# Side-chain changes in a minibinder for dihydrofolate reductase

The target is dihydrofolate reductase.

Target sequence: MMSHIVAMDENRVIGKDNGLPWHLPADLAYFKRVTMGHAIVMGRKTFEAIGRPLPGRENIVVTRNRSFRPEGCLVLHSLDEVKQWAAGRNDEEVFIIGGAELFQATMPLADRLYVTKIFASFPGDTFYPPISEQEWEIVSYTQGTIDEKNRYDHAFLIYERKTGRA

Starting binder sequence: MKKSEAKKWLKDLLAEGLSDADVYYKIIDYLLKNGFTEKQAYRFGTAYILRQTGDEEEFKNNLYDYLEEIIDKFQ

The two are predicted to dock like this:
Amino acid sequence: MMSHIVAMDENRVIGKDNGLPWHLPADLAYFKRVTMGHAIVMGRKTFEAIGRPLPGRENIVVTRNRSFRPEGCLVLHSLDEVKQWAAGRNDEEVFIIGGAELFQATMPLADRLYVTKIFASFPGDTFYPPISEQEWEIVSYTQGTIDEKNRYDHAFLIYERKTGRA
Amino acid sequence: MKKSEAKKWLKDLLAEGLSDADVYYKIIDYLLKNGFTEKQAYRFGTAYILRQTGDEEEFKNNLYDYLEEIIDKFQ
């Protein structure tokens, strides 16, 4: 089972200058809780932004660079390798965590989308692909709490694909 | 800034028993006051949350090593 996990603003911004344009520690805590004990799949730029493999999770980096061999990671070199690797784990939920190119390429393969929607607009250079209401339905909606440390209105949504592809 | 002083500061902060959100912002403020950019400070704050596991000592040592790494790289 392949899932995406992503936080985005009202315009589907997911990044700016290889970072997040917002600071929302509740979303970071949510990401940690959802992904703990699972495989996480990311592009090279996303790996470089986090700096080291995230502990407690199996870290998979997707890159065309066959010389890139960071310690503690499995490296895959194409979308076909991602598909074959994921097919060998069909009972396990695996998470695509970014970036934008990997989200775009794996959208046809995804069964579930974990979306933190931030109800604000930010300048950004990186975007999540549009989520088709014809292909995806919301199956969970959890309102986030605004407080002194989490200053943006937000909700945690889970989408499931409407077709019988999974 | 001195690695030993920064590590001691972080060790003392982690021992206070504050919420994850409180620690996140205190780390960021400390790094900004010590000449790191916003990007660098928030990347470290993010690591504080995302690298947590049930093995507290392994987590703390990982975080101390990362702190030394960013001091070496950006100071």

All structures and binding outcomes here are computed by a model that predicts the complex and judges its interface; none is measured.

## Around the target's R52

Step 1. What happens when the binder changes from N to D at position 62?

Result: The design is predicted to bind better, and D62 is kept. In binder helix 4, N62 only grazes the target's R52, whereas D62 forms a salt bridge and a backbone hydrogen bond with it. Aspartate adds a negative charge at almost the same size, which probably suits the positive arginine. Nearby, binder Y66 and R51 gain contacts, while binder Q52 loses its hydrogen bond to target K32.

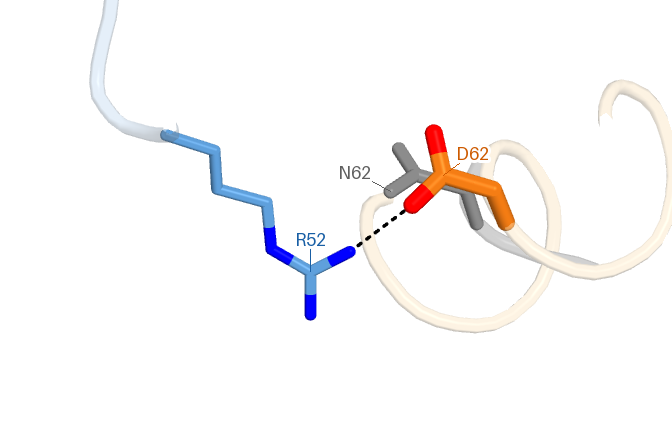
N to D at position 62 beside target R52, with the old side chain gray, the new one orange and the target blue. Each close-up shows one of several predicted models, with close polar atoms joined by dashes; a bond that most other predictions lack is treated as absent in the text.

Step 2. How does Y to E at position 66, on the same helix, fare?

Result: By the model, this variant is less likely to bind than the best design so far, so Y66 stays. Both side chains rest against target R52, but the glutamate makes no salt bridge, and binder K39 and R51 lose hydrogen bonds to the target's backbone. The broad ring may be a better surface for the arginine here.

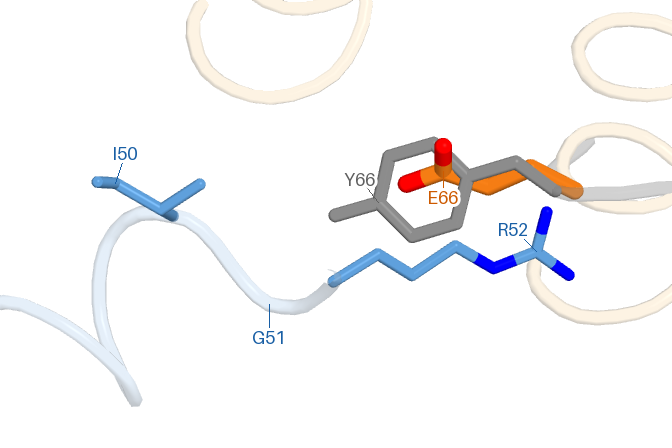
Y to E at position 66, with target I50, G51 and R52.

## Near the target's A49, H23 and G51

Step 3. What does R to Q at position 43 do?

Result: Predicted binding improves, and Q43 is carried forward. From helix 3, both residues touch target A49 and hydrogen-bond to the backbone of target E48 and A49. Binder Y66 also reaches target G51. The contacts explain little, though they suggest that a neutral amide can do this job without arginine's charge.

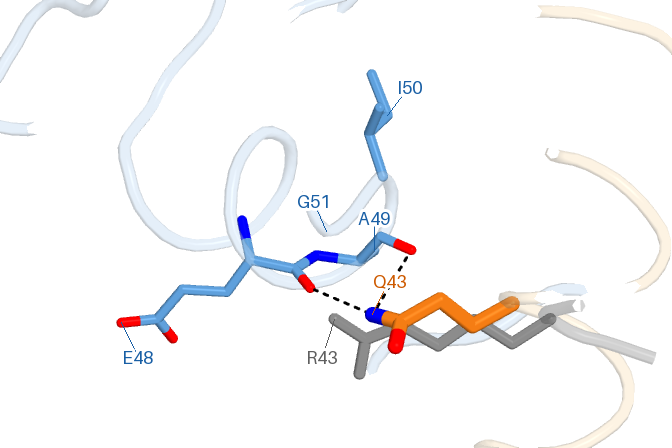
R to Q at position 43, with target E48, A49, I50 and G51.

Step 4. What about Y to S at position 42, next door?

Result: The model rates this design more likely to bind, and S42 joins D62 and Q43. Y42 lies against target L20 and H23, while serine hardly reaches H23. Binder E38 now hydrogen-bonds to that histidine, so removing the ring may make room for a polar partner. The gain comes although binder Q43 loses its backbone hydrogen bonds and binder Y66 leaves target G51.

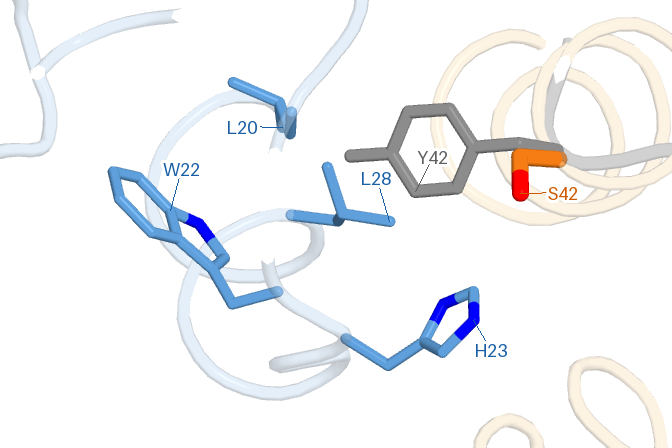
Y to S at position 42, with target L20, W22, H23 and L28.

Step 5. How does Y to F at position 66 compare?

Result: Predicted binding is about the same, and Y66 remains. Phenylalanine keeps the contact with target R52 and adds G51, while binder Q43 regains its backbone hydrogen bonds. Taken with the glutamate variant, this suggests that the ring matters more than the hydroxyl.

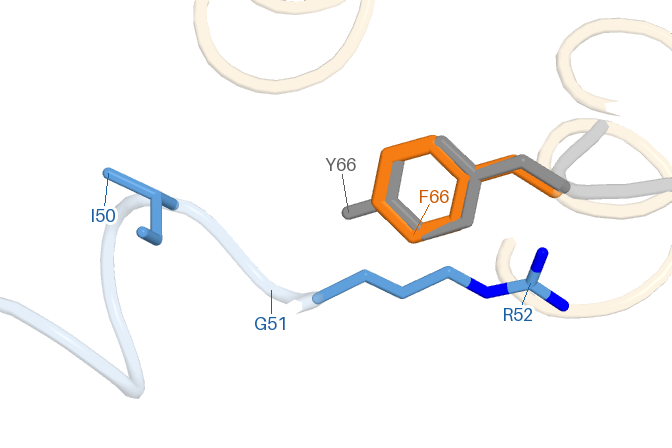
Y to F at position 66, with target I50, G51 and R52.

Step 6. What follows from Y to W at position 25, in helix 2?

Result: The variant is about as likely to bind, by the model, and is not kept. Both rings touch target H23 and K149 and hydrogen-bond to the K149 backbone. Tryptophan trades target P25 for R151, apparently an even exchange.

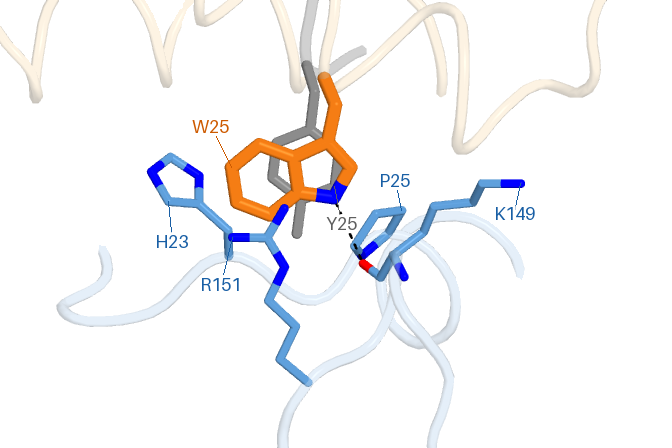
Y to W at position 25, with target H23, P25, K149 and R151.

## The ends of binder helix 3

Step 7. What is the effect of K to Q at position 39?

Result: The model sees little difference, so K39 stays. Lysine hydrogen-bonds to the backbone of target D17 and leans on N18, whereas glutamine only brushes D17. These contacts with a target loop seem to contribute little.

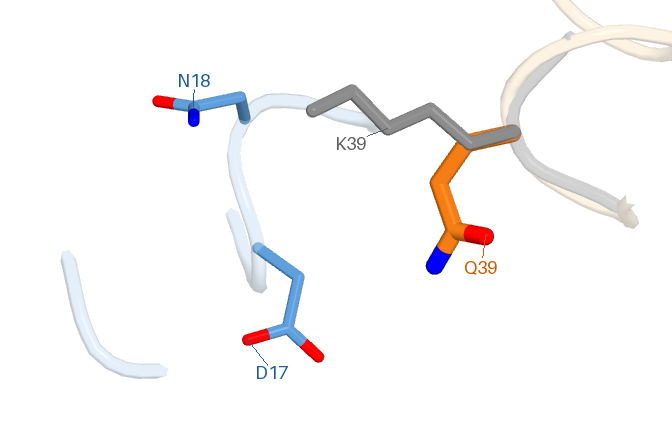
K to Q at position 39, with target D17 and N18.

Step 8. How does the design respond to Q to W at position 52?

Result: It is predicted to bind worse, and the change is dropped. In the loop after helix 3, Q52 skims target K32 and M36, and tryptophan skims only K32. Binder Q43 and I49 gain contacts, but binder D65 loses its salt bridge with target R52. A large hydrophobic ring with nowhere to bury itself is a plausible cost.

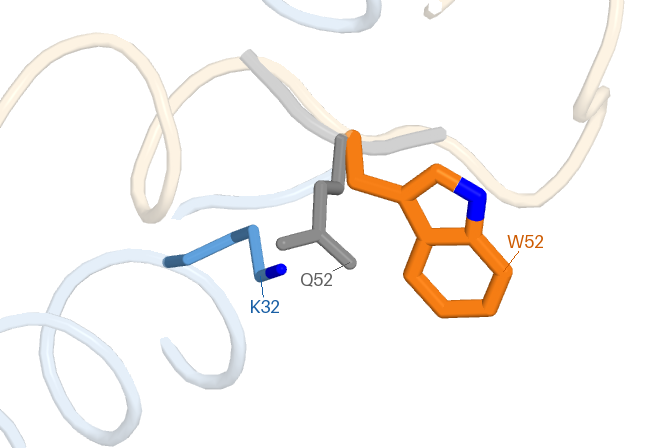
Q to W at position 52, with target K32.

Step 9. What comes of R to M at position 51?

Result: Predicted binding holds roughly level, and R51 is retained. Both side chains lie against target R52 and P55. Methionine removes a positive charge close to target R52, but the hydrogen bond to the target's P53 backbone goes, as do the salt bridges from binder D62 and D65. Reduced repulsion may offset these losses.

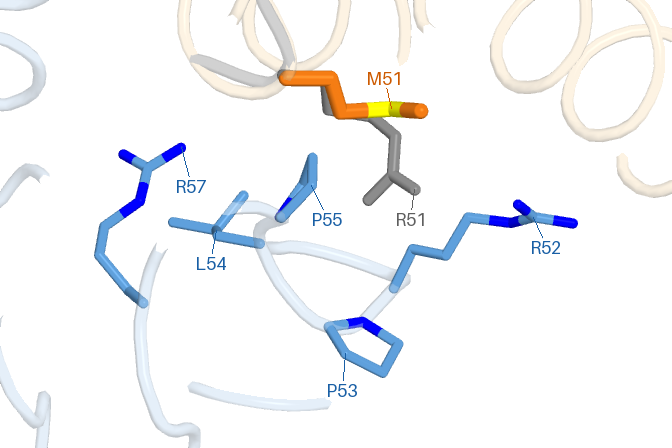
R to M at position 51, with target R52, P53, L54, P55 and R57.

## Around the target's P25, K149 and D17

Step 10. What happens with Y to V at position 24?

Result: The design is far less likely to bind, by the model, so Y24 stays. From helix 2, tyrosine hydrogen-bonds to target H23 and fits against H23, P25 and L28. Valine makes no lasting contact with the target, and binder L50 also loses touch with target L54. Valine is probably too short to span this patch, and it has no hydroxyl. This step cannot separate the value of the ring from that of the hydrogen bond.

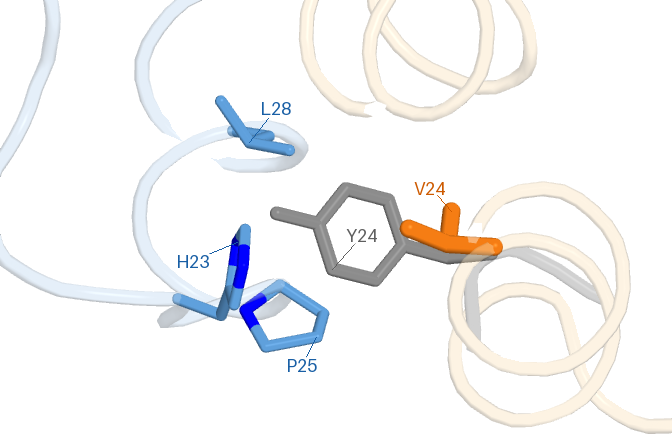
Y to V at position 24, with target H23, P25 and L28.

Step 11. What about Y to F at position 25?

Result: The prediction hardly moves, and Y25 remains. Phenylalanine still meets target H23, P25 and K149 but cannot hydrogen-bond to the K149 backbone. With Y, W and F performing alike, an aromatic ring appears sufficient here.

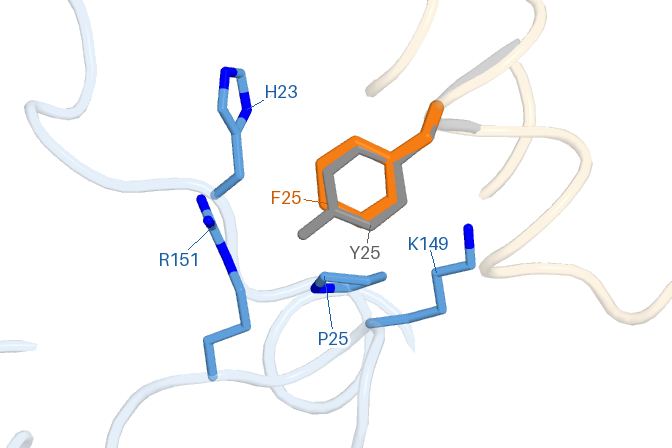
Y to F at position 25, with target H23, P25, K149 and R151.

Step 12. How does A to Y at position 21 fare?

Result: Modelled binding is similar to that of the best design so far, which keeps A21. Tyrosine preserves this helix 2 position's contacts with target P25 and K149 and adds A26 and N150. Binder I49 meanwhile shifts from target P25 to A29. There seems to be room for a ring, but no net reward.

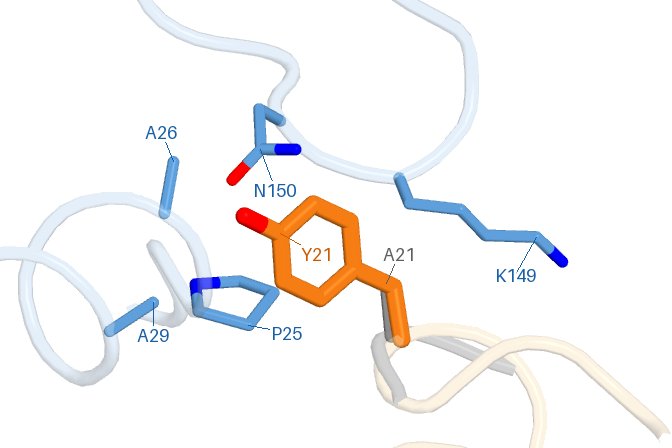
A to Y at position 21, with target P25, A26, A29, K149 and N150.

Step 13. What does the charge reversal K to E at position 39 do?

Result: The variant is predicted to bind about equally well and is not adopted. Glutamate gives up lysine's hydrogen bond to target D17 and makes only glancing contact with D17 and N18. Positive, neutral and negative residues rank alike, suggesting that charge matters little here.

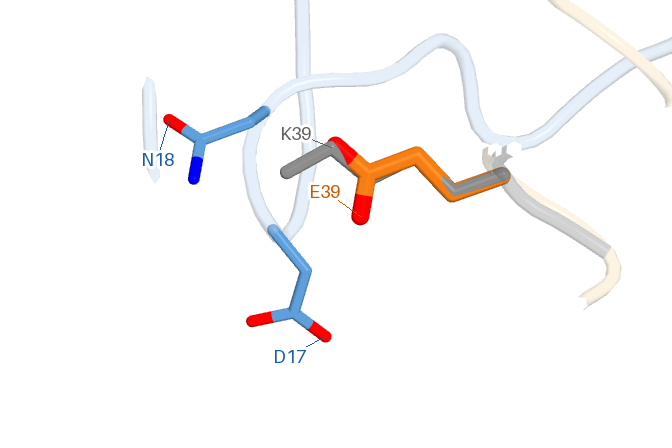
K to E at position 39, with target D17 and N18.

Step 14. How does D to E at position 22 compare?

Result: By the model, binding is about as likely as before, so D22 stays. The aspartate, in helix 2, forms a salt bridge with target K149, which the longer glutamate scarcely contacts. That bridge may be worth little, as is common for ion pairs exposed to water.

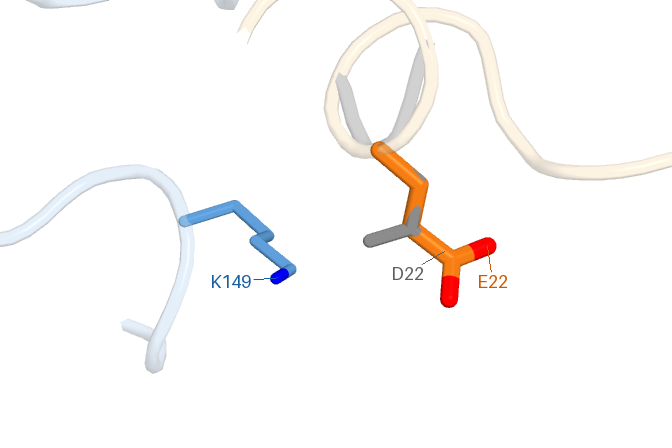
D to E at position 22, with target K149.

## Beside the target's L54 and P55

Step 15. What follows from R to W at position 51?

Result: Predicted binding is worse, and R51 remains. Tryptophan still touches target R52 and P55, but the hydrogen bond to target P53 and the salt bridges from binder D62 and D65 disappear. Methionine loses these too without a penalty, so they cannot be the whole explanation. The bulky, rigid ring may fit less well than a flexible chain.

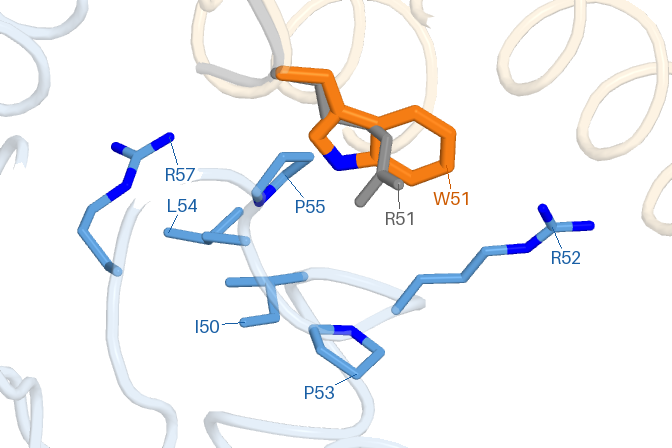
R to W at position 51, with target I50, R52, P53, L54, P55 and R57.

Step 16. What is the effect of L to F at position 50?

Result: The model finds no clear difference, and L50 is retained. From helix 3, either residue nestles against target L28, F31 and L54 and makes a backbone hydrogen bond to target R57. This hydrophobic patch seems to accept both shapes.

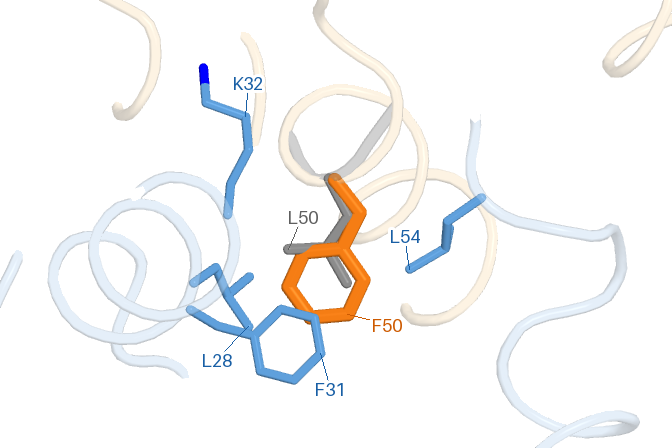
L to F at position 50, with target L28, F31, K32 and L54.

## The whole interface

The best design overall carries N to D at position 62, R to Q at position 43 and Y to S at position 42. It is predicted to bind far better than the starting design, and the model is confident in its interface.

Final binder sequence: MKKSEAKKWLKDLLAEGLSDADVYYKIIDYLLKNGFTEKQASQFGTAYILRQTGDEEEFKNDLYDYLEEIIDKFQ

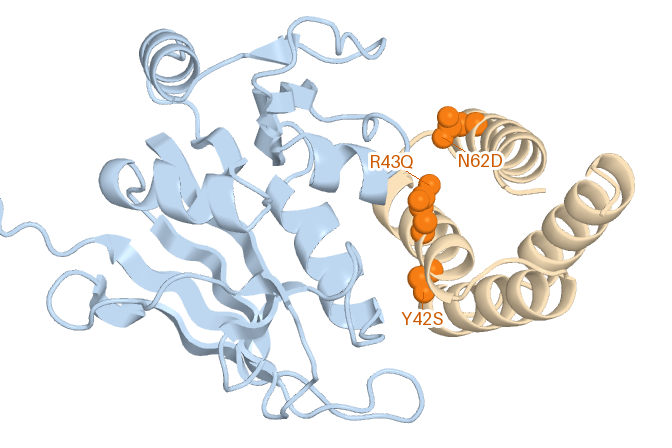
The final complex, with the target pale blue, the binder pale orange and the side chains that differ from the start as orange spheres.

The predictions favor a binder that covers the target's hydrophobic surface at P25, L28, F31 and L54. Binder Y24 is the clearest anchor, supported by an aromatic residue at position 25 and leucine or phenylalanine at 50. Binder T46 and I49 also sit on this surface, but are not varied.

Around target R52, the favored design places the acidic binder residues D62, D65 and E69, with a ring at position 66 and a flexible chain at 51. Along helix 3, the model prefers small, polar serine at 42 and neutral glutamine at 43. Binder positions 21, 22 and 39 tolerate the changes tried.

The predictions argue against shrinking binder Y24 to valine, replacing the ring at 66 with glutamate, and placing tryptophan at 51 or 52.